# Side-chain replacements in a minibinder against a UPF0102 protein

The target, UPF0102 protein SAMN04515663_101604 from Gammaproteobacteria: MAGPVKLPRSNKDSGSEAEKQAAHWLTEQGLIVVARNFRCRQGEIDLIMQDGDTLVFTEVRWRSNPSHGGALASVDHHKQRRLILAARHYLGRHPQYHDRPCRFDVLGMEPDNNNTVRYQWIQNAFYSE

The starting minibinder, 85 residues long: EELFKLTEEQKKRYEKLGEELLEKHGKRYPLVPREVKEEGVEFLVIAATYYVGRGLSYEETKRELEKIMIEELELEQEEEEEKRR

Co-folded model of the target and the binder:
């Protein structure tokens, strides 16, 4: 689904704007925002969403050059490992969620020809045990 | 309403476990600074709160914490190696 895009002006602005657009788009898909930009020493989580009973740890990826053929499978394994550690940290600090199933999603965002955003949402993009 | 927390005795027990796991595994990761290793032990107590809150036994929690420590040490060591190349 395509939506309006706001071009980033800096690294700080680009991350914040992409996350806001991603959060909005995911709420249109029926998810509820739980938290944004959670950080700890072990890593960071762009978005934490709720999909029914499921807590969804979401990595947001902005792809300024979609022609490279990279699917959302291009999420760095190092980043995946950091995201998993950050999720464990979050869950340890928020025991109200300890009964919730969890999953890890990747939301790709790339520009479209009409100054809109094309979204590629991969649910359960990787696993943690 | 009260959120689940470890008792002080449980906290001390998992801190001791974290130190034991660091003793067991930490020497394999010499580039990881001591302060980062110590923060990793603090993180394990936070992670233990989650697992204990889900009802895992001590032994089940220990296995999960060991996996976490190894993963964190590997990532920190890899990052230090990259900085020094």
């Amino acid at each position: 689904m395509a939506g309006p895009v706001k071009l980033p002006r800096s690294n700080k602005d680009s991350g914040s704007e992409a996350e806001k657009q991603a959060a909005h788009w995911l709420t249109e898909q029926g998810l509820i925002v739980v938290a944004r930009n959670f950080r700890c020493r072990q890593g960071e989580i762009d978005l934490i969403m709720q999909d029914g009973d499921t807590l969804v740890f979401t990595e947001v990826r902005w792809r300024s050059n979609p022609s490279h053929g990279g699917a959302l499978a291009s999420v760095d394994h190092h980043k995946q490992r950091r995201l998993i550690l950050a999720a464990r940290h979050y869950l340890g600090r928020h025991p109200q969620y300890h009964d919730r199933p969890c999953r890890f999603d990747v939301l790709g965002m790339e520009p479209d020809n009409n100054n809109t955003v094309r979204y590629q949402w991969i649910q359960n993009a990787f696993y943690s045990e | 309403e009260e959120l689940f927390k470890l008792t002080e005795e449980q906290k001390k027990r998992y801190e001791k476990l974290g130190e034991e796991l660091l003793e067991k595994h930490g020497k394999r990761y010499p580039l990881v600074p001591r302060e980062v290793k110590e923060e990793g032990v603090e993180f394990l107590v936070i992670a233990a709160t989650y697992y204990v809150g889900r009802g895992l036994s001590y032994e089940e929690t220990k296995r999960e914490l060991e996996k976490i420590m190894i993963e964190e040490l590997e990532l920190e060591q890899e990052e230090e190696e990259e900085k020094r190349r």

The site is rich in arginine. Target His78, Arg81, Arg82, Leu85, Arg88, His89, Leu91, Gly92 and Arg93 are helical, while target Arg41, Gln42, Pro95 and His98 lie in loops. The binder faces them mainly with helices 2 and 3.

All structures and changes in binding here are computed predictions rather than measurements. Each step modifies the current lead, the best design so far. Residues belong to the binder unless marked as the target's.

## Step 1: Glu39 to Asp, Ile46 to Leu

Problem: Gain, loss or no change from Glu39 to Asp with Ile46 to Leu?

Solution: A predicted loss. In helix 2, Glu39 forms a salt bridge with target Arg41, and Ile46 rests on target His89, Gly92 and Arg93. Both replacements are conservative, yet the variant cannot be placed reliably, and neither can be blamed alone. The starting design stays.

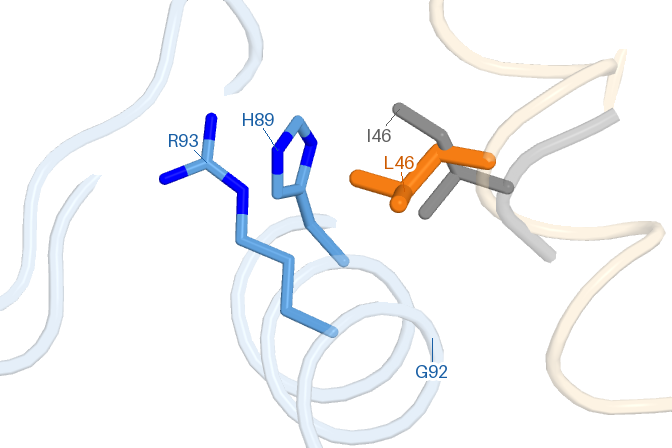
Ile46 to Leu beside target His89, Gly92 and Arg93, with the old side chain gray, the new one orange and target residues blue. Throughout, dashed lines are the polar contacts of just the one model drawn; a bond that most other predictions lack is treated as absent in the text.

## Step 2: Leu3 to Pro, Glu72 to Tyr

Problem: Would the variant with Leu3 to Pro and Glu72 to Tyr bind better or worse than the current lead?

Solution: Far better, as predicted by the model, and both are carried forward. In helix 3, Tyr72 gives up glutamate's hydrogen bond to target Gln42 but lies across target Arg41, Gln42 and Leu85. Loop residue 3 loosens its contact with target Pro95. Elsewhere, Thr49 meets target Pro95 and Glu76 pairs with target Arg41, while Arg54 loses its hydrogen bond to target His98. The ring's broader packing plausibly helps, though its effect is not isolated.

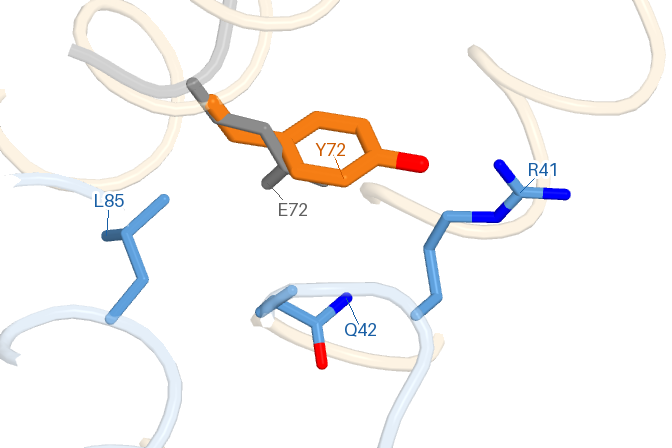
Glu72 to Tyr with target Arg41, Gln42 and Leu85.

## Step 3: Ile68 to Pro, Glu78 to Ala

Problem: Does Ile68 to Pro with Glu78 to Ala give better affinity than the current lead has?

Solution: No, far poorer predicted affinity, with no dependable pose. In the lead, Ile68 touches target Arg88 and Glu78 pairs with target Arg81. Proline may disrupt helix 3, and alanine cannot form a salt bridge.

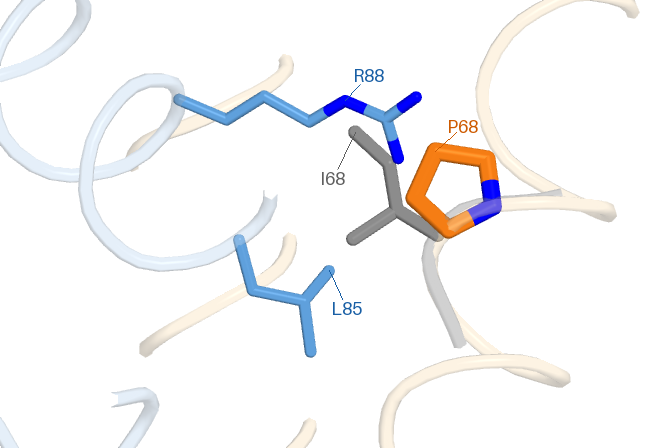
Ile68 to Pro, overlaid on the earlier pose, with target Leu85 and Arg88.

## Step 4: Leu75 to Phe

Problem: Gain, loss or no change from Leu75 to Phe?

Solution: A large predicted loss. Leu75, in helix 3, nestles among target His78, Arg81, Arg82 and Leu85. With phenylalanine the binder's placement becomes uncertain, suggesting that a bigger, rigid ring fits this space poorly.

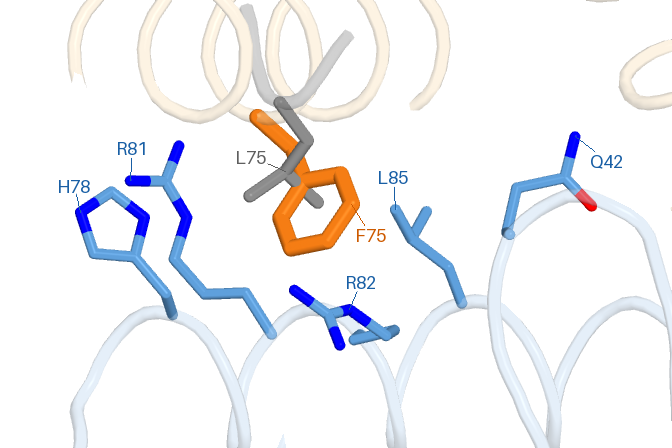
Leu75 to Phe with target Gln42, His78, Arg81, Arg82 and Leu85.

## Step 5: Ile46 to Ser

Problem: Would the Ile46 to Ser variant bind better or worse than the current lead?

Solution: Far worse, by prediction. Serine only grazes target His89, Gly92 and Arg93, and Glu76 loses its salt bridge to target Arg41. Because glycine has no side chain, the binder probably has to supply the nonpolar bulk over this patch.

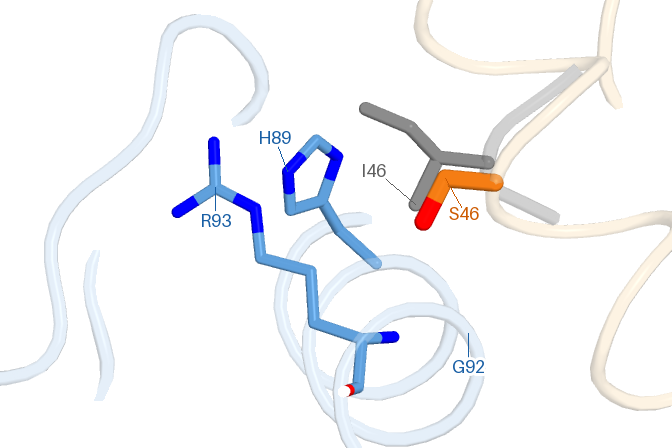
Ile46 to Ser with target His89, Gly92 and Arg93.

## Step 6: Phe43 to Gln, Arg54 to Phe

Problem: Does Phe43 to Gln with Arg54 to Phe improve affinity?

Solution: No, modelled affinity is far poorer. In helix 2, Phe43 contacts target Gln42, Leu85, Arg88 and His89, while Arg54 lies against target His98. The variant has no trustworthy pose. Losing the central ring is a plausible cause, but either replacement could contribute.

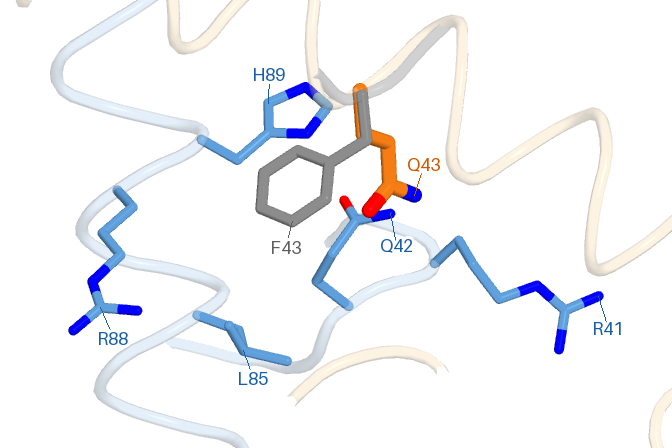
Phe43 to Gln, overlaid on the earlier pose, with target Arg41, Gln42, Leu85, Arg88 and His89.

## Step 7: Thr49 to Glu, Glu79 to Leu

Problem: Gain, loss or no change from Thr49 to Glu with Glu79 to Leu?

Solution: A large computed loss, and the pose is uncertain. Thr49, in helix 2, meets target Pro95, a nonpolar partner that may not suit a charge. Glu79, in helix 3, makes a hydrogen bond to target His78 and a salt bridge to target Arg82. A leucine side chain can make neither.

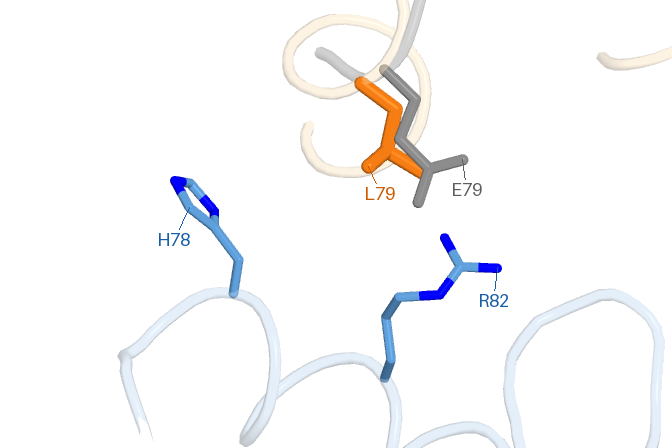
Glu79 to Leu with target His78 and Arg82.

## Step 8: Ala47 to Gly

Problem: Would the Ala47 to Gly variant bind better or worse than the current lead?

Solution: Far worse in the model. Neither residue steadily touches the target, so direct contacts do not explain this. Glycine may loosen helix 2, which would fit the losses elsewhere: Phe43 leaves target Arg88, and Glu79 leaves target His78.

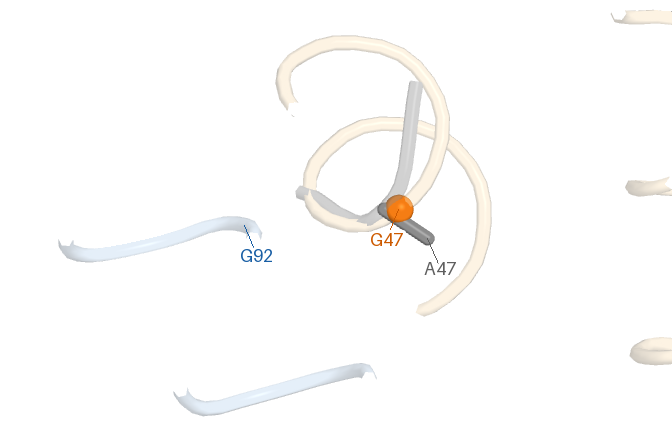
Ala47 to Gly with target Gly92.

## Step 9: Leu75 to Gln, Glu78 to Gln

Problem: Does Leu75 to Gln with Glu78 to Gln give better affinity?

Solution: No, expected affinity is far poorer, and no clear pose emerges. One replacement makes a nonpolar packing residue polar, and the other removes a charge paired with target Arg81. Their shares cannot be separated.

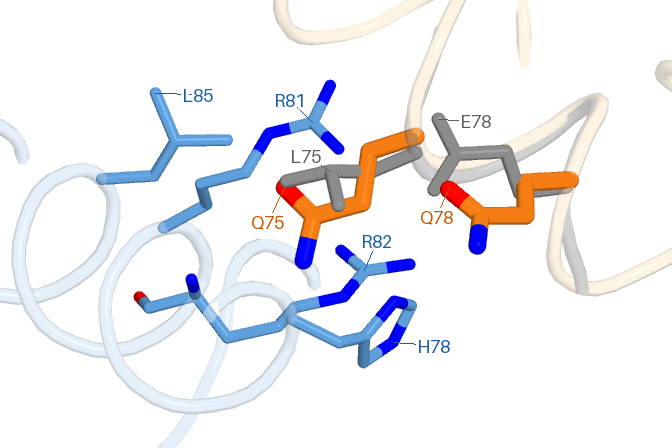
Leu75 to Gln and Glu78 to Gln, overlaid on the earlier pose, with target His78, Arg81, Arg82 and Leu85.

## Step 10: Phe43 to Trp

Problem: Gain, loss or no change from Phe43 to Trp?

Solution: A large predicted loss. Tryptophan keeps target Gln42 and His89 but loses target Leu85 and Arg88. Thr49 and Ile68 also lose their packing, and Glu79 its hydrogen bond. The larger ring may wedge the surfaces apart.

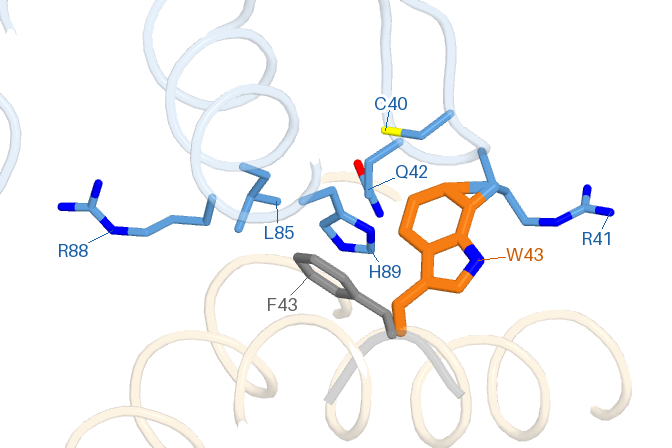
Phe43 to Trp with target Cys40, Arg41, Gln42, Leu85, Arg88 and His89.

## Step 11: Glu39 to Asp, Leu75 to Tyr

Problem: Would the variant with Glu39 to Asp and Leu75 to Tyr bind better or worse?

Solution: Far worse than the current lead, by prediction, with no reliable placement. Aspartate has less reach toward target Arg41, and tyrosine may crowd leucine's space, as phenylalanine seems to. Either could be responsible.

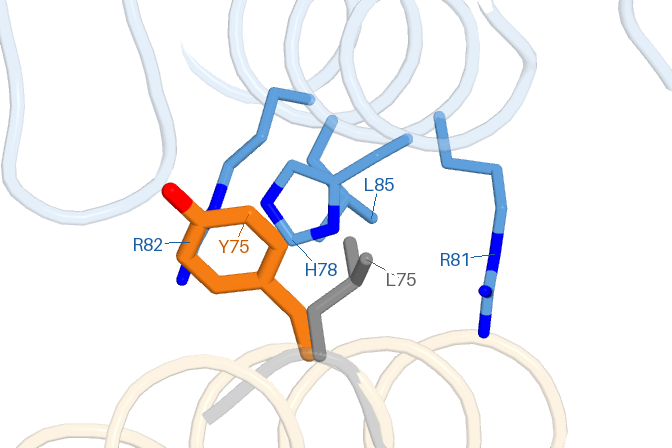
Leu75 to Tyr, overlaid on the earlier pose, with target His78, Arg81, Arg82 and Leu85.

## Step 12: Glu23 to Lys, Ile46 to Glu

Problem: Does Glu23 to Lys with Ile46 to Glu improve affinity?

Solution: No, computed affinity is far poorer. Position 23, in helix 1, has no lasting target contact either way. Glu46 keeps target His89 but loses target Gly92 and Arg93. Target Arg41 pairs with binder Glu42 and parts from binder Tyr72 and Glu76. Given the serine result, position 46 is the likelier cause.

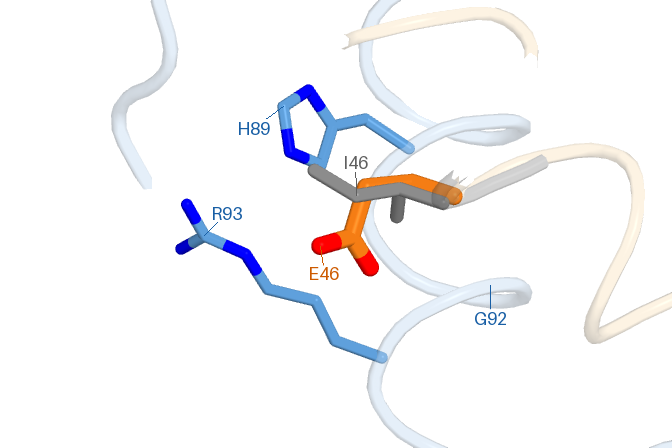
Ile46 to Glu with target His89, Gly92 and Arg93.

## Step 13: Ile68 to Phe, Glu74 to Asp

Problem: Gain, loss or no change from Ile68 to Phe with Glu74 to Asp?

Solution: A large modelled loss. A ring replaces the isoleucine against target Arg88, and the helix 3 acid at 74, paired with target Arg81, becomes shorter. Without a credible pose, contacts cannot tell which matters.

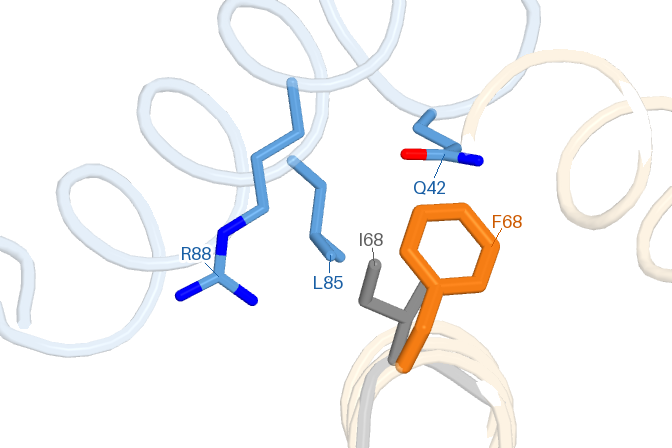
Ile68 to Phe with target Gln42, Leu85 and Arg88.

## Step 14: Ile68 to Met

Problem: Would the Ile68 to Met variant bind better or worse than the current lead?

Solution: Better, by prediction, so Met68 is carried forward. It keeps target Arg88 and adds target Leu85, perhaps because its unbranched chain reaches farther. Tyr50 takes over from Phe43 against target Arg88, and Arg54 regains its hydrogen bond to the backbone of target His98, although Leu75 leaves target Leu85.

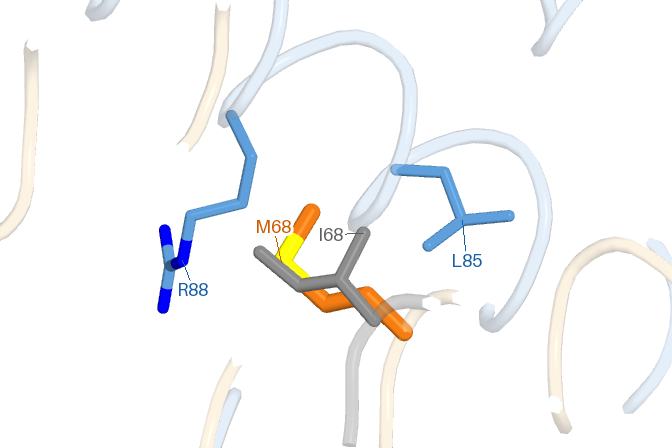
Ile68 to Met with target Leu85 and Arg88.

## Step 15: Glu39 to Leu

Problem: Does Glu39 to Leu give better affinity than the current lead has?

Solution: No, far poorer predicted affinity, with an uncertain pose. Leucine cannot replace glutamate's salt bridge to target Arg41, so lost charge is a likely reason.

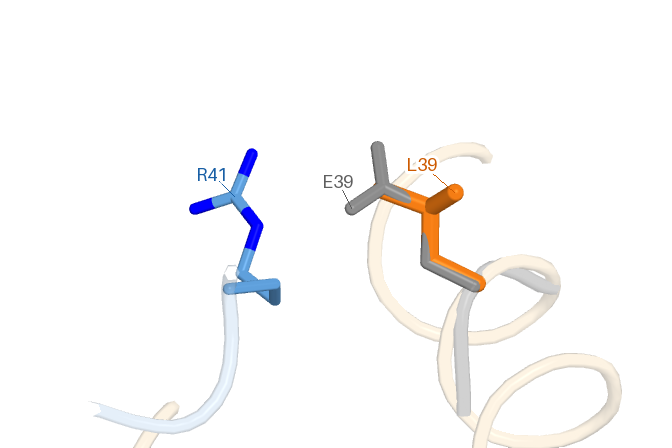
Glu39 to Leu, overlaid on the earlier pose, with target Arg41.

## Step 16: Met68 to Tyr

Problem: Gain, loss or no change from Met68 to Tyr?

Solution: Essentially no predicted change, so Met68 stays. Tyrosine still covers target Leu85 and Arg88 and adds a hydrogen bond to target Gln42. Leu75 regains target Leu85 as Phe43 loses it, so the shifts may cancel. A ring evidently can fit here, which cautions against blaming bulk alone in step 13.

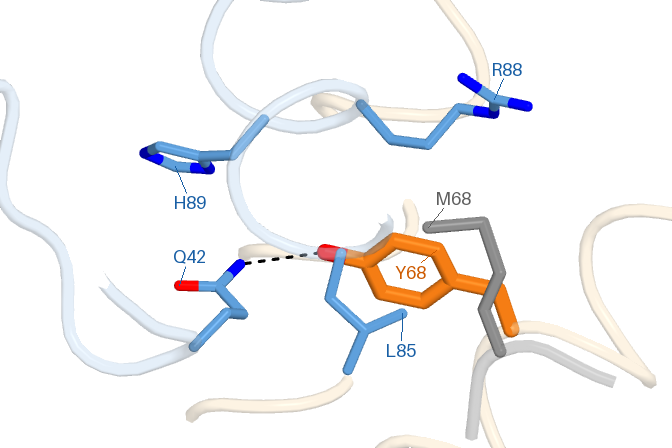
Met68 to Tyr with target Gln42, Leu85, Arg88 and His89.

## Step 17: Glu39 to Met

Problem: Would the Glu39 to Met variant bind better or worse than the current lead?

Solution: Far worse in the model, with no convincing placement. Methionine is long and flexible like glutamate but uncharged, strengthening the inference that target Arg41 needs an acidic partner here.

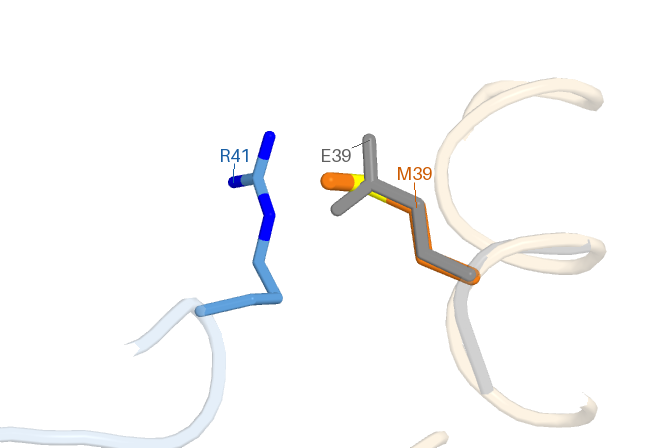
Glu39 to Met, overlaid on the earlier pose, with target Arg41.

## Step 18: Tyr72 to Arg

Problem: Does Tyr72 to Arg improve affinity?

Solution: No, predicted affinity is poorer. Arginine trades the ring's packing against target Arg41 and Gln42 for a hydrogen bond to the latter. The original glutamate also makes such a bond, so packing appears more valuable here.

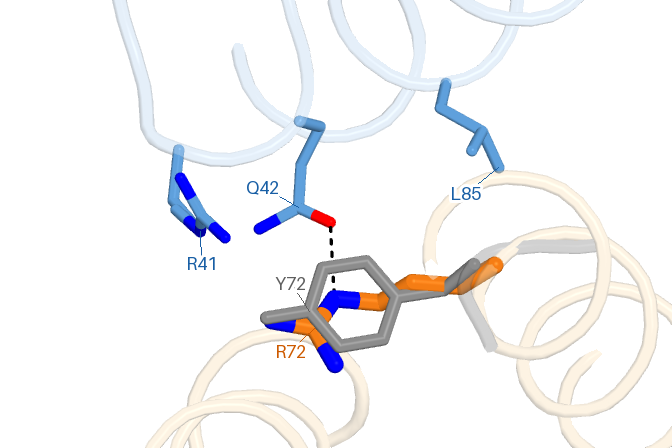
Tyr72 to Arg with target Arg41, Gln42 and Leu85.

## Step 19: Gly53 to Ala, Glu74 to Lys

Problem: Gain, loss or no change from Gly53 to Ala with Glu74 to Lys?

Solution: A predicted gain, and both are kept. Ala53 presses against target His98, which glycine only brushes, and may also steady helix 2. Lys74 gives up the salt bridge to target Arg81, while Leu75 regains target Leu85. Alanine offers the readier explanation, but neither replacement is tested alone.

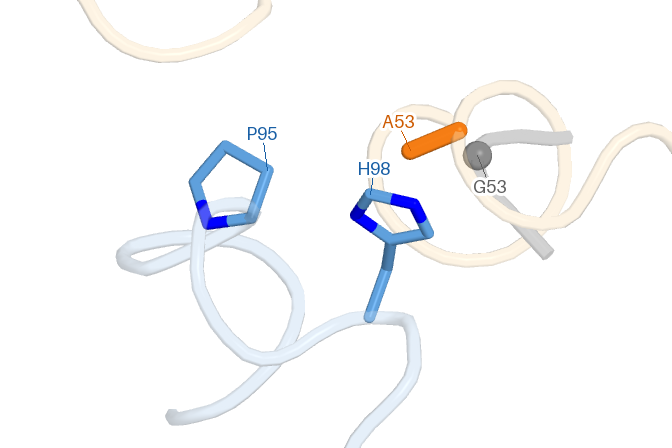
Gly53 to Ala with target Pro95 and His98.

## The final design

The best design overall: EEPFKLTEEQKKRYEKLGEELLEKHGKRYPLVPREVKEEGVEFLVIAATYYVARGLSYEETKRELEKMMIEYLKLEQEEEEEKRR

It carries Leu3 to Pro, Gly53 to Ala, Ile68 to Met, Glu72 to Tyr and Glu74 to Lys. Its interface is modelled with confidence, and it is predicted to bind far better than the start.

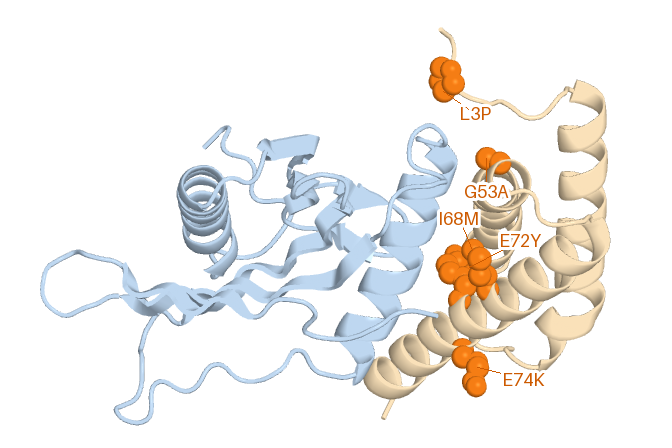
The final complex, with the target pale blue, the binder pale orange and side chains that differ from the start as orange spheres.

## What this target wants

The predictions favor closely fitted nonpolar side chains along the target's helical surface: Phe43 against target Leu85 and His89, Ile46 over target Gly92, and Leu75 among target His78, Arg81 and Arg82. Position 68 accepts methionine or tyrosine, and position 72 does best with tyrosine against target Arg41 and Gln42.

Around this core, they favor acids facing the target's arginines. Glu71 and Glu78 pair with target Arg81, and Glu76 and Glu79 with target Arg82, while the acid at 74 appears dispensable. Glutamate is preferred at 39, although in the final model it touches target Arg41 without a salt bridge. Tyr50, Ala53 and Arg54 cover target His98.

The predictions argue against larger rings at 43 or 75, serine or glutamate at 46, nonpolar side chains at 39, and glycine at helical position 47.